The starting design was a 66-residue minibinder that laid two helices against a haloacid dehalogenase domain protein hydrolase from Halorhabdus. All structures and binding effects described here were predicted by computation, and none was measured.

Target sequence: MNLGFDLDGVLLNSAADLAWLDRGLDNALAELDIEPTESNRRKLYPDALADLEAVAAEFDVEPDRLWATRTRHYTESKVTAIQSGELTPFADLDAIDRLTDETLFCVSNSPQDVVESFLETTGYDEGFDVAVGRGQSREALDRLKPDPAMFDPVADALGDGAYVYVGDRDSDREFAARTGMGYVHLDRRERTLAEAVETIKGGTWEQPANASIDLSPSSESR

Starting binder sequence: MIDWYAYLNDDQREEAEANTRRYLALKGADNFSDDEKKDILDNFSFRVAYKYGVAAQVPDYPLARR

Predicted starting complex, target first:
């Protein structure tokens, strides 16, 4: 069986501290010669960048340069935060060792380098057969979960079979539904990863609901 | 339901509140009811509690579903 995991809020406790985000966005503003005020930083948040052209015009910067600079510094700051221990895994990450007979993959709206850095830093880089994060282009924003596109590299690598995905958001449930995967919801306030692993080993998961729902916003995982 | 904010010390509460303000600024605070904002703070409180090893000391946490 092929078992997929989201990164943020499932394996990585990324919401515990958002100071790395402010540092990354301030560094992007500095490179663009823009004052790193709270107001300017907010214009680089995912919801504001849904209208990248408007923000770029306001900053008098080419849209592709704005995005490239923003996503590079965002990525570097999050990678550094993982490597330094500012962002940490959940303490029960090793519960996945109980799935050694299964194929493991990761799909995250975080940048590819963030996903890879997490797996390397935690020593799980060889334990996951496929690790998919977002690209650095503007077009990558249109392919974020729940869009099924981020499953394509997984399907190409792992082929036909049974798939189950573990996520913590409604967009993860929708992603699983749109890609035909079973789904296990992990709300970390109520459950541990060890309990989710027991659910999977027990053969219990949500079956995909084949519904087209255009409700999910474009977002970078925090 | 565990009240995660209640388990935090003063510095940890400031951290959870700062992250909550940051998130609400990101999403637009007017898009959320007071109950939704309280749940957002509870979620960040949990994440901070987990980060500092506080969650491991909460008696009901692993058993909240049992």
């Amino acid at each position: 069986m092929n078992l997929g995991f989201d990164l943020d809020g499932v394996l990585l406790n990324s919401a515990a501290d958002l100071a790395w985000l402010d540092r990354g966005l301030d560094n992007a503003l500095a490179e663009l010669d823009i004052e790193p005020t709270e107001s300017n930083r907010r214009k680089l948040y995912p919801d504001a960048l849904a209208d990248l052209e408007a923000v770029a015009a306001e900053f008098d910067v080419e849209p592709d340069r704005l995005w490239a600079t923003r996503t590079r510094h965002y990525t570097e700051s999050k990678v550094t935060a993982i490597q330094s221990g500012e962002l940490t895994p959940f303490a029960d990450l090793d519960a996945i060792d109980r799935l050694t007979d299964e194929t493991l993959f990761c799909v995250s709206n975080s940048p590819q380098d963030v996903v890879e850095s997490f797996l390397e830093t935690t020593g799980y880089d060889e334990g996951f057969d496929v690790a998919v994060g977002r690209g650095q282009s503007r077009e990558a924003l249109d392919r974020l979960k729940p869009d099924p596109a981020m499953f394509d590299p997984v399907a190409d690598a792992l082929g036909d079979g049974a798939y189950v995905y573990v996520g913590d958001r409604d967009s993860d449930r929708e992603f699983a539904a749109r890609t035909g995967m079973g789904y296990v919801h992990l709300d970390r306030r109520e459950r541990t990863l060890a309990e989710a692993v027991e659910t999977i080993k027990g053969g219990t998961w949500e079956q995909p609901a084949n519904a087209s729902i255009d409700l999910s916003p474009s977002s970078e995982s925090r | 339901m565990i009240d995660w904010y209640a388990y935090l010390n003063d510095d940890q509460r400031e951290e959870a509140e700062a992250n909550t303000r940051r998130y609400l600024a990101l999403k637009g605070a007017d898009n959320f009811s007071d109950d939704e904002k309280k749940d957002i703070l509870d979620n960040f409180s949990f994440r901070v509690a987990y980060k500092y090893g506080v969650a491991a000391q909460v008696p009901d946490y692993p058993l909240a579903r049992r």

In the binder's first helix, Asn19 hydrogen-bonded to the backbone of target Ala16 and Leu18, Arg22 formed a salt bridge with target Asp22, and Leu26 rested on target Tyr45. The second helix set Phe44 against target Ala15 and Leu18, and Phe46 and Tyr50 against target Phe90. Its Asp39 and Asp42 paired with target Arg189, which also met the binder's loop residues Trp4 and Tyr61. Each variant was made from the best design so far, and all mutations refer to the binder.

The binder with L26W was predicted to bind the target far more avidly than the starting design. Leu26 had contacted only target Tyr45, whereas tryptophan also reached Leu21, Leu25, Pro46 and Tyr74. The broad indole ring probably covered a largely nonpolar patch that leucine was too small to fill. L26W was carried forward.

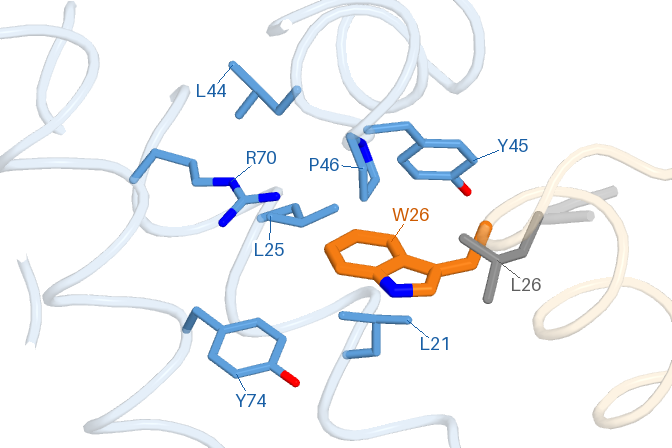
L26W beside target Leu21, Leu25, Tyr45, Pro46 and Tyr74, with the old side chain in gray, the new one in orange and target residues in blue. Throughout, dashed lines are the polar contacts of just the one model drawn; a bond that most other predictions lack is treated as absent in the text.

Once Y23F was in the sequence, predicted affinity was essentially unchanged. Tyr23, in the first helix, only grazed target Leu18 and Arg169, and phenylalanine remained at the margin of Leu18. The hydroxyl group therefore seemed to contribute little, and tyrosine was retained.

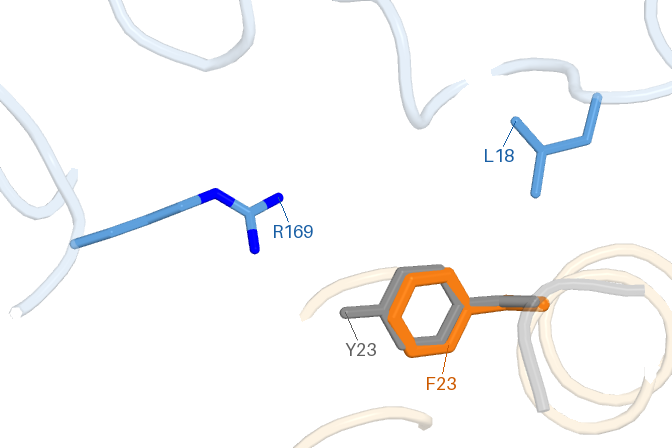
Y23F with target Leu18 and Arg169.

Applied together, D39M/F46I/Y61I were predicted to be strongly detrimental to binding. In the second helix, Asp39 had formed a salt bridge with target Arg189, and Phe46 had lain against Arg188 and Arg189. Binder Tyr61 had contacted the same arginines from its loop. The variant could not be placed reliably on the target, so its new contacts were unknown. Removing a charge and two aromatic rings around one site plausibly undid an anchor, although no single mutation could be blamed. The set was discarded.

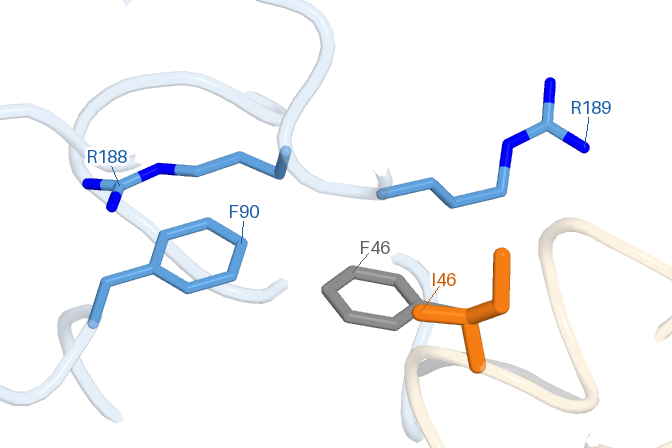
F46I with target Phe90, Arg188 and Arg189, the variant overlaid on the earlier design's pose.

The R47M variant was expected to bind far less avidly than the best design so far. Arg47, in the second helix, had formed a salt bridge with target Asp168 and a backbone hydrogen bond to Asn13. Methionine preserved the packing against target Ala15, Ala16 and Phe90 but made neither polar interaction. A long side chain may have been a poor fit here without those interactions to compensate. The mutation was not kept.

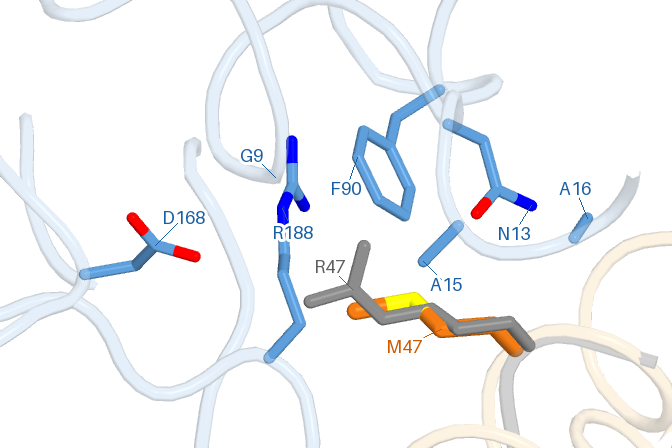
R47M among target Asn13, Ala15, Ala16, Phe90 and Asp168.

With R22N in the sequence, computed affinity was much lower. Arg22 had extended over target Leu18 and Ala19 to pair with Asp22, and no dependable pose emerged for its replacement. Asparagine, being short and neutral, probably supplied neither the reach nor the packing surface needed there. Arginine stayed.

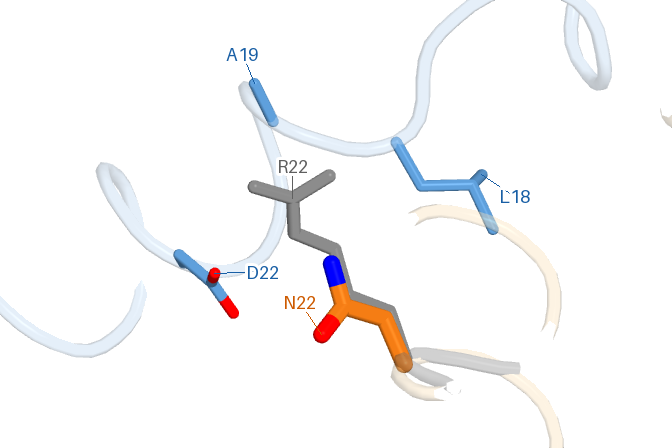
R22N with target Leu18, Ala19 and Asp22, the variant superimposed on the earlier design's pose.

E15Q was predicted to be neutral for binding. Glu15, in the first helix, had sat near the like charge of target Asp17, whereas glutamine hydrogen-bonded to the backbone of target Ala16. The exchange looked chemically favorable, and the contacts did not explain why it brought no clear gain. The best design so far was left unchanged.

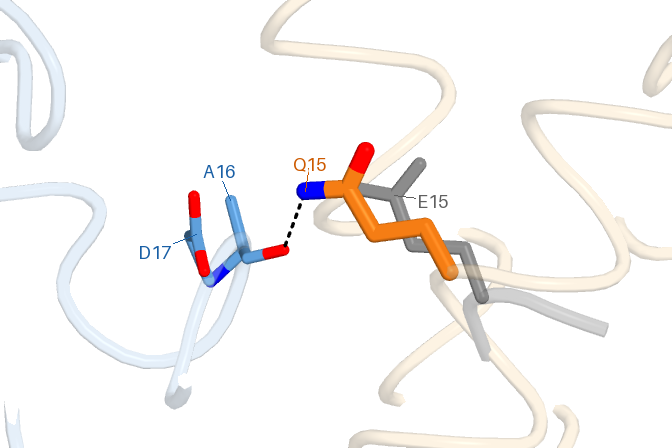
E15Q beside target Ala16 and Asp17.

The binder carrying R22N/D39E/Y50F was predicted to bind much less avidly than the best design so far. Arg22 and Asp39 had formed salt bridges with target Asp22 and Arg189, respectively, while Tyr50 had rested on target Phe90 and Ala91 and hydrogen-bonded to the Ala91 backbone. The new binding mode was uncertain. Because R22N alone had produced a large loss, this result said little about lengthening the acid at position 39 or removing the hydroxyl at position 50. None of the mutations was kept.

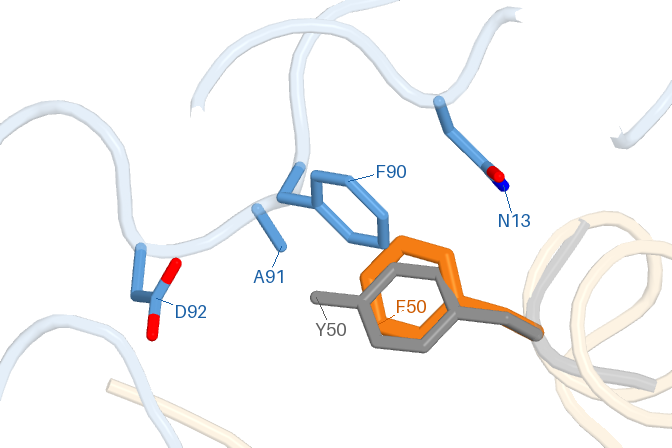
Y50F near target Asn13, Phe90, Ala91 and Asp92, with the variant placed in the earlier design's pose.

Once R22Q/Y23F/P62L were introduced, modelled affinity fell steeply. Besides altering Arg22 and the peripheral Tyr23, this set replaced a loop proline that had leaned on target Thr192. The variant had no trustworthy placement on the target. Y23F had been neutral alone, so likelier causes were loss of the salt bridge to target Asp22, a more flexible loop, or both. The variant was set aside.

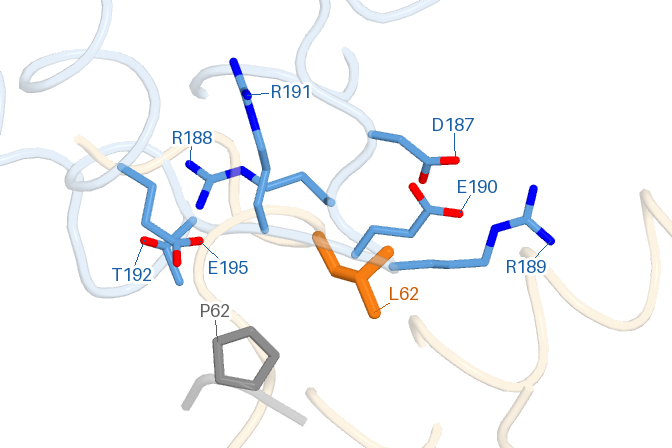
P62L beside target Glu190, Arg191, Thr192 and Glu195, the variant overlaid on the earlier design's pose.

Applied to this binder, N19A was predicted to be highly detrimental. Asn19 had hydrogen-bonded to the backbone of target Ala16 and Leu18 while touching Asp17 and Leu18. Alanine made no persistent contact, and binder Arg22 and Trp26 lost their packing against target Ala19 and Leu25, respectively. The small amide thus appeared to hold the first helix in register with the target's main chain, and it was retained.

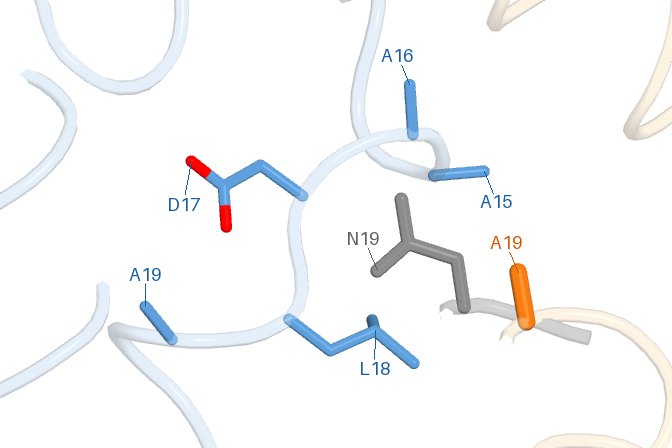
N19A alongside target residues Ala15 through Ala19.

The binder with E15R was expected to bind less avidly than the best design so far. Arginine turned the repulsion from target Asp17 into a salt bridge, and binder Lys51 gained a hydrogen bond to the backbone of target Glu86. However, binder Trp4, Asn19 and Trp26 lost packing against target Arg189, Asp17 and Leu21, respectively. These scattered losses may have outweighed the new charge pair, and the mutation was dropped.

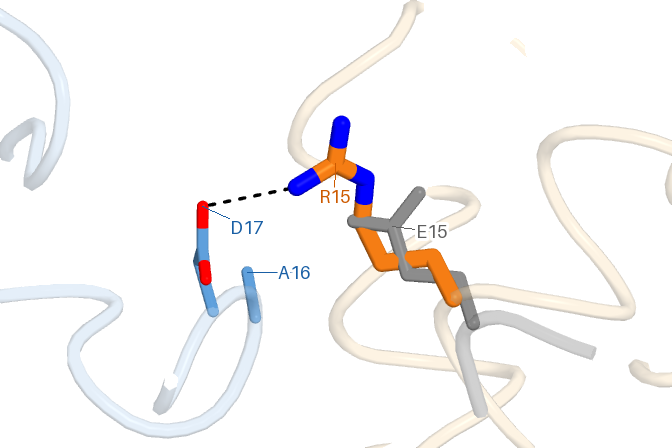
E15R with target Ala16 and Asp17.

Once E15Q/R22Y/R47G were in the sequence, predicted affinity was higher. Gln15 again replaced a like-charge contact with a hydrogen bond to the backbone of target Ala16. Tyr22 exchanged the salt bridge to target Asp22 for a hydrogen bond and spread its ring over Leu18, Leu21 and Tyr45. Gly47 gave up arginine's packing and its salt bridge to target Asp168 but, unlike methionine, kept the backbone hydrogen bond to Asn13. That backbone interaction may have mattered more than the charge, although this variant alone could not apportion the gain. All three mutations were carried forward.

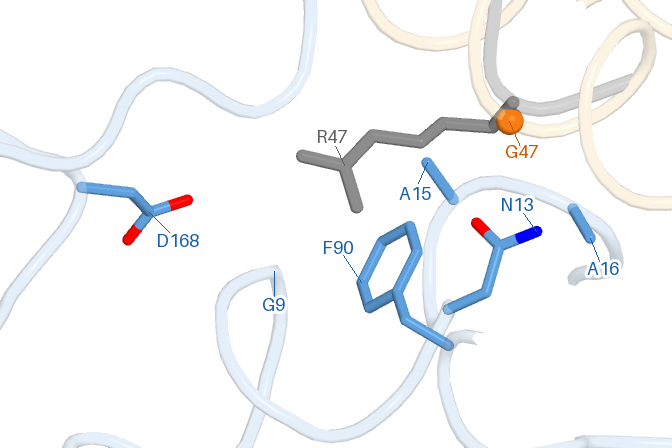
R47G among target Gly9, Asn13, Ala15, Ala16, Phe90 and Asp168.

In this new background, A25Y was predicted to be neutral for binding. Ala25, in the first helix, had scarcely reached target Arg42 and Tyr45, whereas tyrosine lay against both. The added contact perhaps only offset the cost of immobilizing a large side chain at the edge of the interface. Alanine was kept.

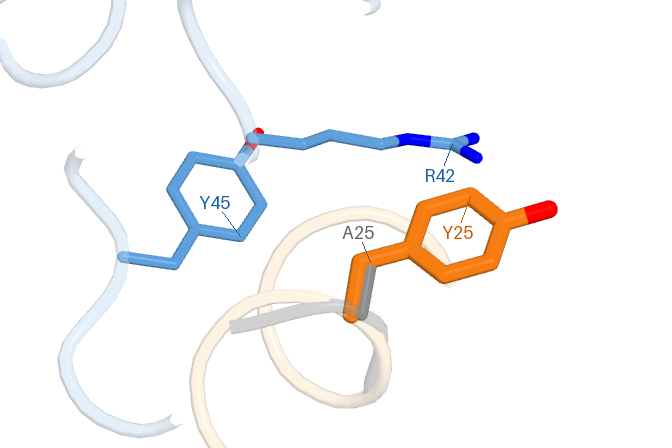
A25Y beside target Arg42 and Tyr45.

The I2D/N43W/Y61D variant was predicted to bind far less avidly than the best design so far. Loop residue Ile2 had only brushed target Arg189, while Tyr61 had hydrogen-bonded to the Arg188 backbone and lain along Arg189 and Glu190. Neither aspartate held a lasting contact. In the second helix, tryptophan replaced the lightly engaged Asn43 and pressed against target Gly9, Ala15 and Arg189. The binder shifted, and its Asn19 lost the hydrogen bond to target Ala16. Added bulk, loss of the tyrosine or extra negative charge could each have contributed, and the set was rejected.

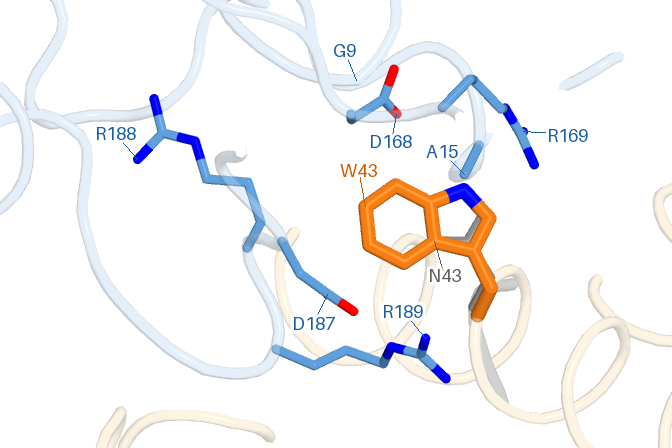
N43W with target Gly9, Ala15, Asp168 and Arg189.

With Y61H in place, computed affinity was lower. Histidine preserved the hydrogen bond to the backbone of target Arg188 and the packing on Arg189 but no longer reached Glu190. Binder Trp4 lost a hydrogen bond to the backbone of target Arg189, and binder Phe46 and Tyr50 lost packing on target Phe90 and Ala91, respectively. The smaller ring seemed only a partial substitute, so tyrosine remained.

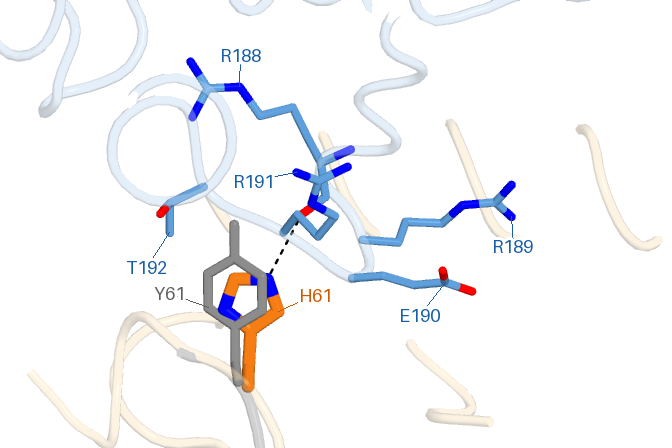
Y61H along target Arg188, Arg189 and Glu190.

Y61L was predicted to be severely detrimental to binding. Leucine maintained none of tyrosine's contacts with target Arg188, Arg189 and Glu190, and the binder moved, drawing its Trp26 away from target Leu21 and Leu25. Together with the histidine result, this suggested that position 61 needed a flat ring capable of hydrogen bonding, and that hydrophobicity alone was insufficient. The mutation was not adopted.

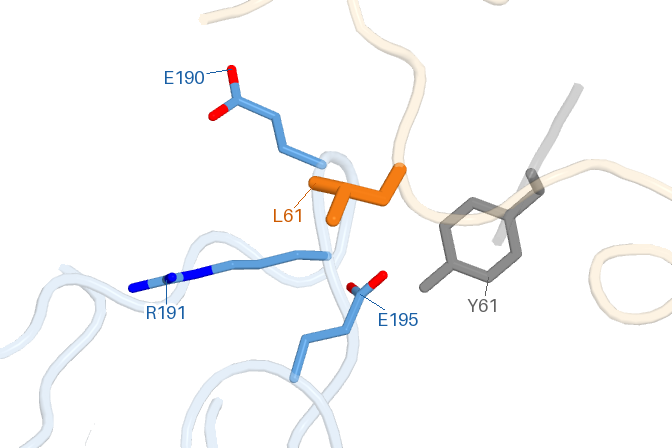
Y61L near target Glu190, Arg191 and Glu195, with the old binder superimposed on the new pose.

The binder with Y22R was expected to bind more avidly than the best design so far. Restoring arginine gave up the ring's contacts with target Leu21 and Tyr45, kept packing on Leu18, and recovered both the Ala19 contact and the salt bridge with Asp22. The charge pair was apparently worth more than the wider aromatic contact, and the mutation was kept. This implied that the earlier gain from E15Q/R22Y/R47G had come despite R22Y. Since E15Q alone had been neutral, the benefit probably came from R47G, by itself or together with Gln15.

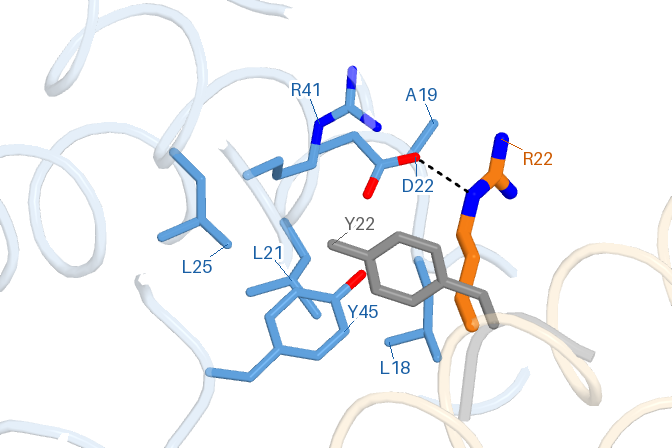
Y22R among target Leu18, Ala19, Leu21, Asp22 and Tyr45.

The best design overall carried E15Q/L26W/R47G relative to the starting design and was predicted to bind far more strongly, through a confidently modelled interface.

Final binder sequence: MIDWYAYLNDDQREQAEANTRRYLAWKGADNFSDDEKKDILDNFSFGVAYKYGVAAQVPDYPLARR

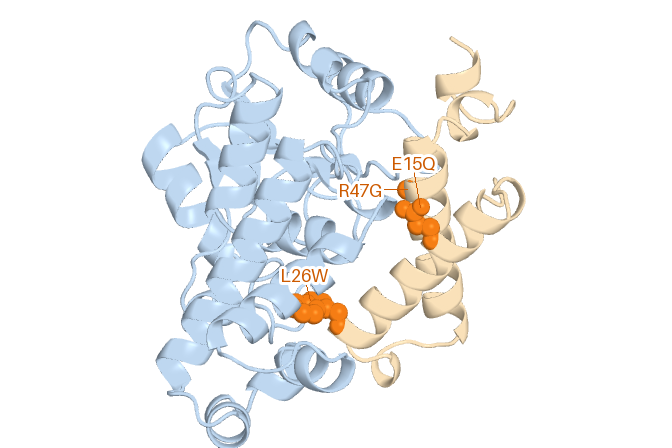
The whole final complex, with the target in pale blue, the binder in pale orange and the side chains that differ from the start as orange spheres.

Taken together, the predictions favored a first helix with a large aromatic residue at position 26 for the target patch around Leu21, Leu25, Tyr45, Pro46 and Tyr74. They also favored asparagine at 19 to engage the backbone of target Ala16 and Leu18, and arginine at 22 to pair with target Asp22, with tyrosine a weaker alternative. At position 47, glycine was preferred in the presence of Gln15, and it preserved the backbone hydrogen bond to target Asn13. At the target's Arg188 to Glu190 loop, tyrosine was the best residue tried at binder position 61. Binder Asp39, Asp42, Phe44, Phe46 and Tyr50 supplied further acidic and aromatic contacts, although none was tested alone, and the substitutions tried at 23 and 25 made little difference. The predictions argued against arginine at 15, alanine at 19, a short neutral side chain at 22, methionine at 47, and a smaller or nonaromatic residue at 61.